# Design review: a nanobody against RecX

The surface under review is a largely helical patch on the regulatory protein RecX from an Alphaproteobacteria bacterium. The starting nanobody covers one helix, the end of another and the loops that follow them, where aliphatic and aromatic side chains lie among polar ones. All structures and binding outcomes here come from computation, and none has been measured.

Target sequence, possibly a single domain of the protein: MDQDSPPKPKVKRKTPKKLSESYLRNSALYYLQRHPTSVSHFLEVMGRKMKRSARAHEGQDVDAFMAFVREKLVPEFERAGFLNDALYAKALTGSLQRKGLPKRAIAMKLAAKGVAADETQLAEQDDYEAARLFAKRKRLGPFATRAREPQKDLAALARAGFSYDVCQRVLKGEN

Starting nanobody: DVQLVESGGGLVQPGGSLRLSCAASESIFRSRLLAWYRQGPGEQRELVAVINRAGNTLYADSVKGRFTISRDNAKNMVYLLMSNLRPEDTAVYYCNRIGADPWGQGTQVTVSS

Structure prediction before any mutation:
Amino acid sequence: MDQDSPPKPKVKRKTPKKLSESYLRNSALYYLQRHPTSVSHFLEVMGRKMKRSARAHEGQDVDAFMAFVREKLVPEFERAGFLNDALYAKALTGSLQRKGLPKRAIAMKLAAKGVAADETQLAEQDDYEAARLFAKRKRLGPFATRAREPQKDLAALARAGFSYDVCQRVLKGEN
Amino acid sequence: DVQLVESGGGLVQPGGSLRLSCAASESIFRSRLLAWYRQGPGEQRELVAVINRAGNTLYADSVKGRFTISRDNAKNMVYLLMSNLRPEDTAVYYCNRIGADPWGQGTQVTVSS
Repeated sequence: MDQDSPPKPKVKRKTPKKLSESYLRNSALYYLQRHPTSVSHFLEVMGRKMKRSARAHEGQDVDAFMAFVREKLVPEFERAGFLNDALYAKALTGSLQRKGLPKRAIAMKLAAKGVAADETQLAEQDDYEAARLFAKRKRLGPFATRAREPQKDLAALARAGFSYDVCQRVLKGEN
Repeated sequence: DVQLVESGGGLVQPGGSLRLSCAASESIFRSRLLAWYRQGPGEQRELVAVINRAGNTLYADSVKGRFTISRDNAKNMVYLLMSNLRPEDTAVYYCNRIGADPWGQGTQVTVSS
């Protein structure tokens, strides 16, 4: 399109709804349907929703609604089992272990979600075996199904957080 | 192939009981949360009960202690057992995966003396 001036596109964003306790409860459940989450991350998500509503509709008491979420919804969801940081951390750790992430990377990802990894669950992990699982899942090194550049395989393992020694051991395909 | 079929509604007297059923396609039933909603005449749909895959439940205050949501994972069925029904429970009841399209046709519950 090479006109004198291109037309400005219209912004077609959904206008956020005004806040209410009912809206926040429904929105919270809608989010939880799609995502297991920690309490900390849940509060961040709800906070972003409130900020968007406040920008679209002036005069709302955002602090009072955030207090409602923190002091009423979170305890209610915890009592009902819809939020549980310990179970979330355990499930996420297991999922990351099945993907073959090293212990340090797992701990960092959990910390980013506002939870700590179960130390017992991590203590039994061998990072060499984790790297083998990662390579198998990504079809790297001895697990490749087609010809590959060795430097790309090494880079993939390094980006996942494995030490150089572990990367080299896995890619050599020691039987 | 998203299918939701609610059934079990009817006319009951106050204090009576009904059990609603929802047959859902496997794709819907795999949702983390499944719920019952209801919509009275001229009203917006409101959440009644929620159940997760582990069987944990949450209820609206207006039905707590009277309604029980349950699920049968082998049959891809969700149930709502309604006890001690009141006229204000009169509504079309829907099952859903937390407010997502599509909705079923619902099943009518009428509580009248």

Numbering runs sequentially along each chain, not by an antibody scheme. At the outset, the binder's I98 lies against target L29, Y30 and Q33, while its L33, V50 and L58 gather around target F82. Binder R32 and N56 touch target P36 and A80, respectively. Each trial makes a substitution in the incumbent, the best design so far, and is judged against it.

## Trial 1: I98→L

With I98→L, the binder appears to bind the target less tightly. The CDR3 isoleucine rests on target L29, Y30 and Q33, whereas the leucine variant cannot be placed with confidence. Leucine is equally large and hydrophobic but branches farther from the backbone, which suggests that shape matters here. Isoleucine stays.

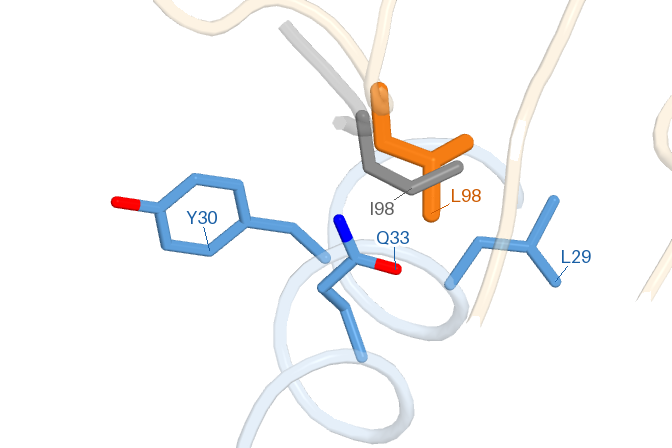
I98→L beside target L29, Y30 and Q33, with the old side chain in gray, the new one in orange and target residues in blue. The close-ups each come from a single predicted structure, whose polar contacts are dashed; the text follows the consensus of the predictions, so the two can differ.

## Trial 2: R53→S

The R53→S variant's predicted grip on the target is no tighter or looser than before. Neither side chain holds a steady contact from this CDR2 position. Elsewhere, binder R32 gains a hydrogen bond to the backbone of target Q33 and binder L33 reaches target L29, while I98 loses touch with Q33. These shifts may offset one another, and the incumbent stands.

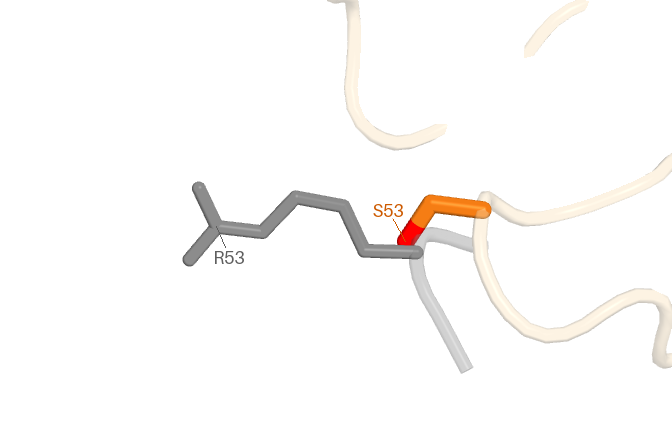
R53→S, with no target residue near enough to be drawn.

## Trial 3: I98→N

I98→N makes predicted binding weaker. The variant has no reliable pose, so its contacts are unknown. A short polar amide is probably a poor replacement for the hydrocarbon that covers target L29 and Y30, and it is not adopted.

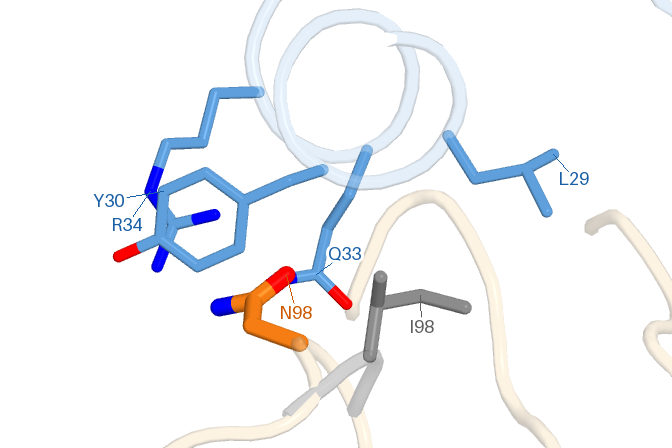
I98→N, laid onto the earlier design's pose, near target L29, Y30, Q33 and R34.

## Trial 4: N56→W

Assuming the binder acquires N56→W, the complex is expected to be far less stable. The CDR2 asparagine sits against target A80, and with tryptophan the model finds no dependable arrangement. The large indole may simply have no room there. Asparagine is retained.

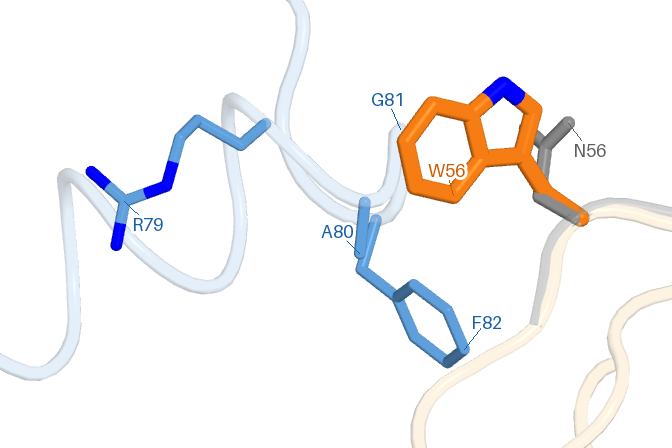
N56→W, laid onto the earlier design's pose, near target R79, A80, G81 and F82.

## Trial 5: L33→V

After L33→V, the binder is predicted to bind about as before. Leucine in CDR1 touches target Q33 and F82. The shorter valine keeps Q33 and adds a hydrogen bond to it through its own backbone, but no longer reaches F82. Binder R32 also leaves target P36, and I98 leaves Q33. The new bond may compensate for the lost packing, but leucine stays.

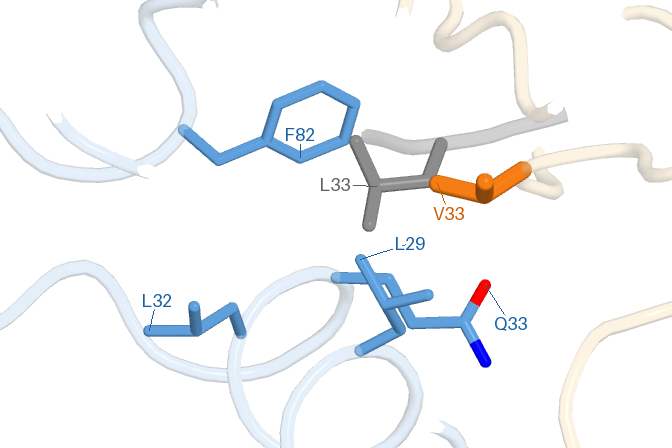
L33→V among target L29, L32, Q33 and F82.

## Trial 6: I98→Q

With I98→Q, the modelled binder appears to bind much less tightly. Isoleucine's packing on target L29, Y30 and Q33 again gives way to an uncertain pose. Since leucine, asparagine and glutamine all fare worse, the site seems to need both the hydrophobicity and the β-branched shape of isoleucine, which remains.

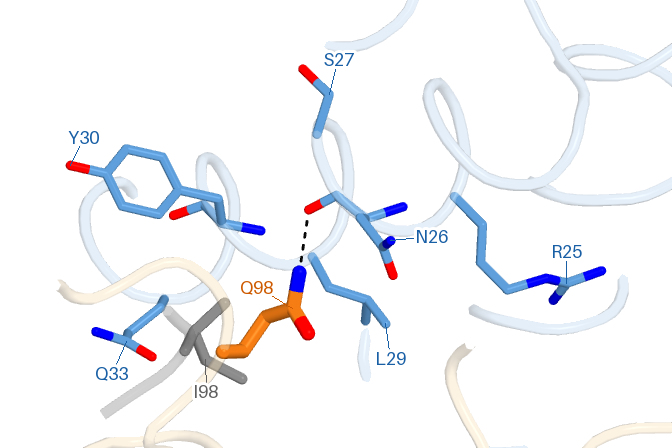
I98→Q near target R25, N26, S27, L29, Y30 and Q33.

## Trial 7: G99→W

The G99→W variant's computed grip is tighter than before. Glycine makes no lasting contact from this CDR3 position, whereas tryptophan both packs against target N26 and hydrogen-bonds to it. Binder L33 also picks up target L29. An indole offers a broad face and an NH donor, a plausible match for an exposed amide. This variant becomes the incumbent.

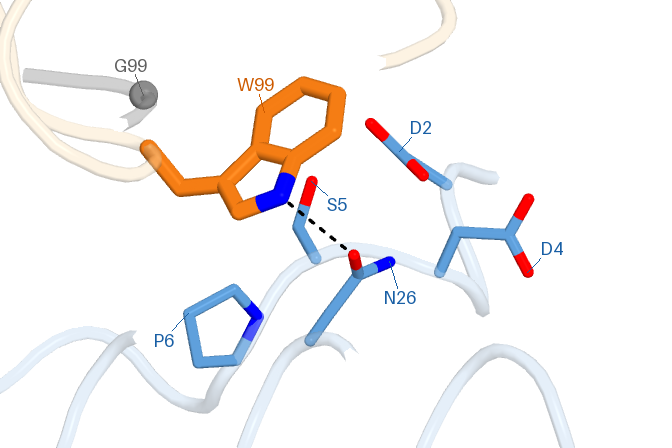
G99→W with target N26 and the N-terminal residues D2, D4, S5 and P6.

## Trial 8: W99→P

W99→P makes predicted binding far weaker. The indole that engages target N26 is gone, and no trustworthy pose emerges. Proline has no hydrogen-bond donor and constrains the backbone, so it may also distort the loop beside binder I98. Tryptophan is kept.

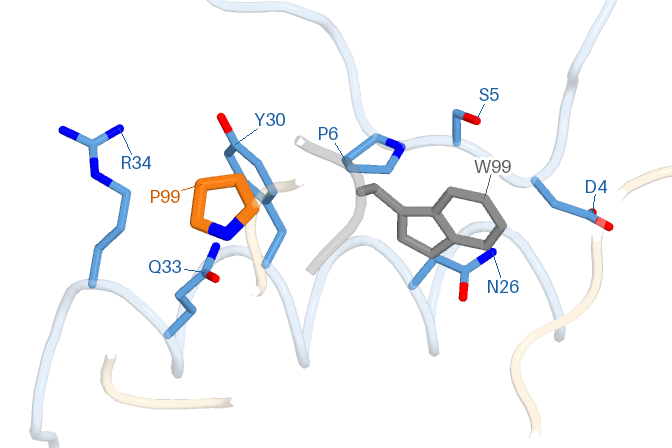
W99→P, laid onto the earlier design's pose, with target D4, S5, P6, N26, Y30, Q33 and R34.

## Trial 9: L58→F

Should the binder acquire L58→F, the complex is expected to be much less stable. The CDR2 leucine nestles against target E76, F77 and F82, while the phenylalanine variant's placement is unresolved. An aromatic ring might seem suited to these neighbors, but it is probably too bulky or rigid for the space. Leucine remains.

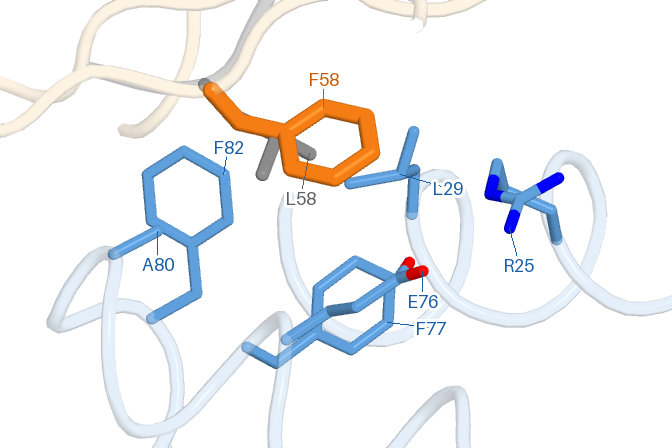
L58→F among target R25, L29, E76, F77, A80 and F82.

## Trial 10: A100→E

After A100→E, the binder is predicted to bind more tightly. Alanine has no consistent partner, but glutamate reaches from CDR3 to form a salt bridge with target R34 and a hydrogen bond with target Q33. Binder S31 gains a hydrogen bond to Q33 as well. The carboxylate's reach and charge likely suit this polar end of the helix. The new incumbent carries W99 and E100.

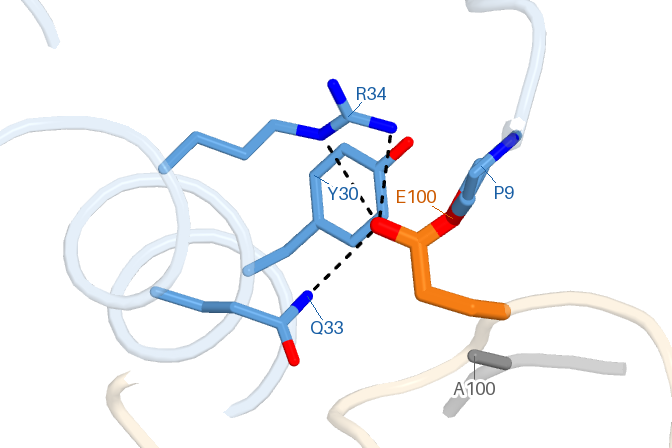
A100→E near target P9, Y30, Q33 and R34.

## Trial 11: R32→W

With R32→W, the binder appears to hold the target less tightly in the model. In the incumbent, this CDR1 arginine lies along target Q33 and P36. Tryptophan keeps only Q33, although binder N56 gains contact with target F82. A long, flexible chain may follow this edge better than a rigid ring, and arginine stays.

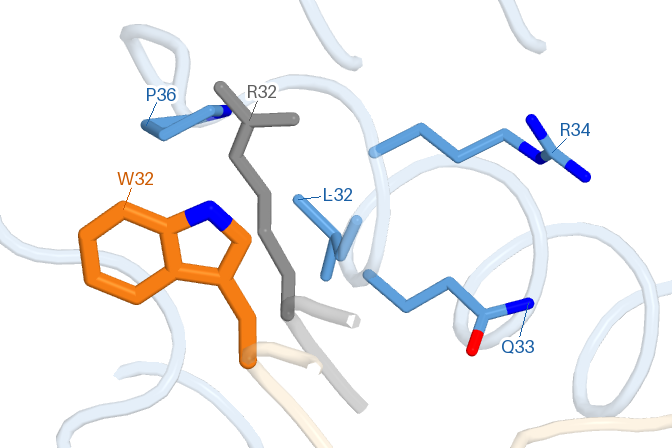
R32→W beside target L32, Q33, R34 and P36.

## Trial 12: L33→Y

The L33→Y variant's expected grip is about the same as before. Tyrosine preserves leucine's contacts with target L29, Q33 and F82 and adds target L32. Binder Y37 gains a hydrogen bond to target N26, and W99 spreads onto target Y23 and S27. The added contacts do not explain the unchanged outcome. Position 33 seems tolerant of size, and leucine is retained.

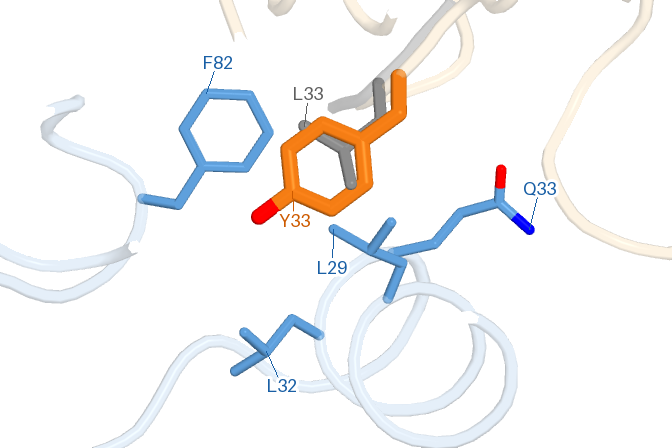
L33→Y among target L29, L32, Q33 and F82.

## Trial 13: P102→A

P102→A makes computed binding weaker. Neither residue touches the target steadily, yet binder E100 loses its salt bridge to target R34 and its hydrogen bond to Q33, while W99 gains target Y23 and S27. Proline may brace CDR3 so that the glutamate points toward its partners. It stays in place.

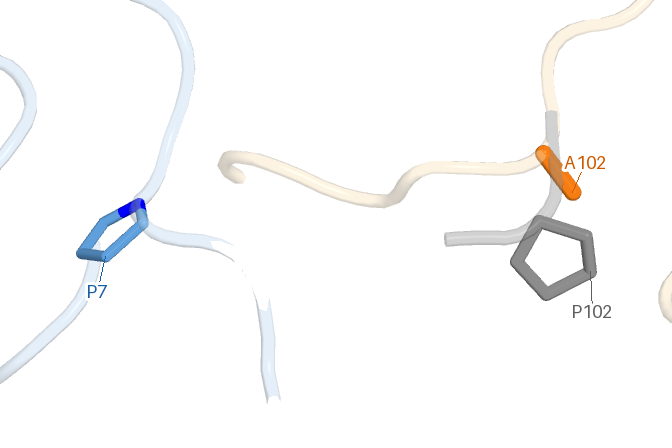
P102→A with target P7.

## Trial 14: N56→G

Assuming the binder acquires N56→G, the complex is predicted to be more stable. Where asparagine rests on target A80, glycine only grazes A80 and F82. Nearby binder N52, however, now hydrogen-bonds to the backbone of target G81 and packs on F82, although L58 gives up a contact with target L29. Removing the side chain plausibly lets CDR2 settle closer, consistent with tryptophan's poor showing here. G56 joins W99 and E100 in the incumbent.

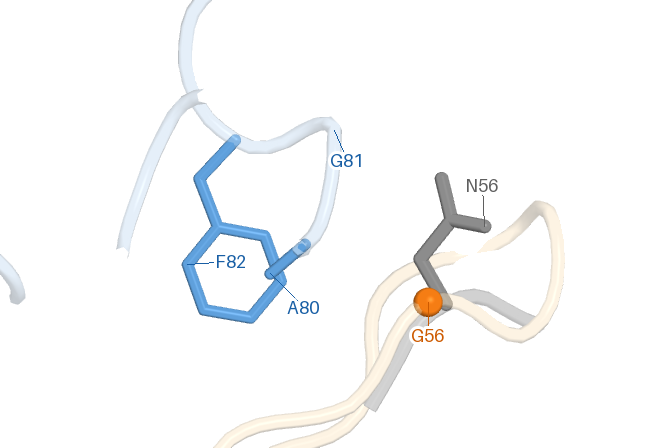
N56→G beside target A80, G81 and F82.

## Trial 15: R53→T

After R53→T, the binder is expected to bind as before. Threonine, like arginine, finds no stable partner, and the loss of binder S31's hydrogen bond to target Q33 has no evident cost. As with serine, the side chain here seems to matter little. The incumbent is unchanged.

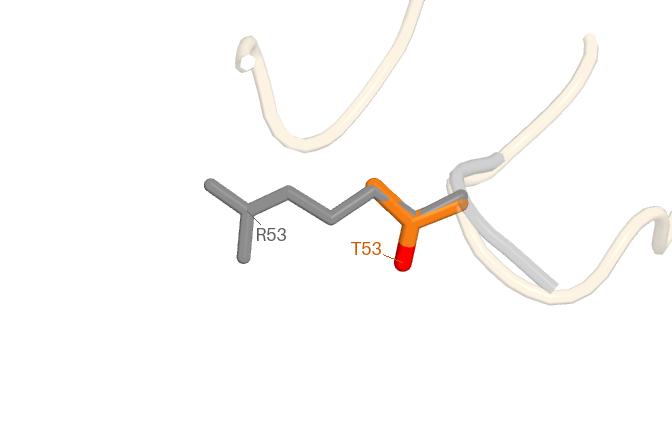
R53→T, with no target residue within drawing range.

## Trial 16: N52→L

With N52→L, the modelled binder appears to bind less tightly. Leucine packs on target G81 and F82, but its side chain cannot supply asparagine's hydrogen bond to the G81 backbone. A new bond from binder R32 to the backbone of target L32 apparently does not compensate. CDR2 seems to need a polar partner for this loop, so asparagine is kept.

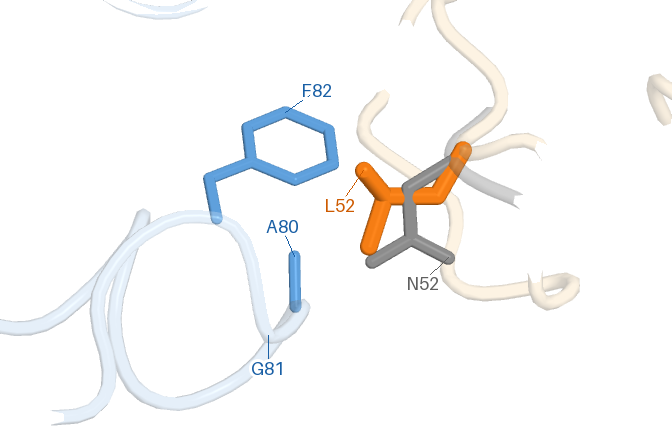
N52→L beside target A80, G81 and F82.

## The resulting design

The best design carries N56→G, G99→W and A100→E. It is predicted to bind far better than the starting nanobody, and its interface is modelled with confidence.

Final sequence: DVQLVESGGGLVQPGGSLRLSCAASESIFRSRLLAWYRQGPGEQRELVAVINRAGGTLYADSVKGRFTISRDNAKNMVYLLMSNLRPEDTAVYYCNRIWEDPWGQGTQVTVSS

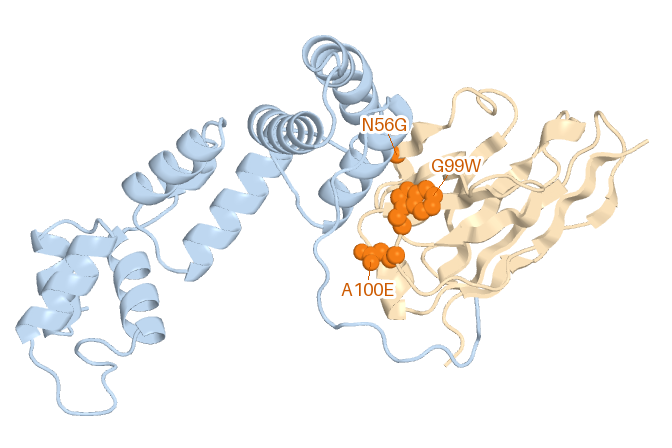
The whole final complex, with the target in pale blue, the binder in pale orange and side chains that differ from the start as orange spheres.

## What this target wants from a binder

The predictions favor closely fitted hydrophobic side chains at the center: binder I98 on target L29, Y30 and Q33, and binder L58 on target E76, F77 and F82. Binder V50 and framework L47 add packing on target F82 and L29, respectively, though neither is varied here.

Around that center, they favor side chains matched to polar partners: W99 for target N26, acidic E100 for target Q33 and R34, and N52 for the target G81 backbone. Flexible R32 suits the edge at target P36. G56 and P102 seem to help indirectly, by making room and by holding CDR3 in shape. There is latitude at binder position 33, where valine and tyrosine each match leucine, and at 53, where serine and threonine each match arginine.

The predictions argue against leucine or polar amides at binder position 98, the aromatic replacements tried at 32, 56 and 58, proline at 99, leucine at 52 and alanine at 102.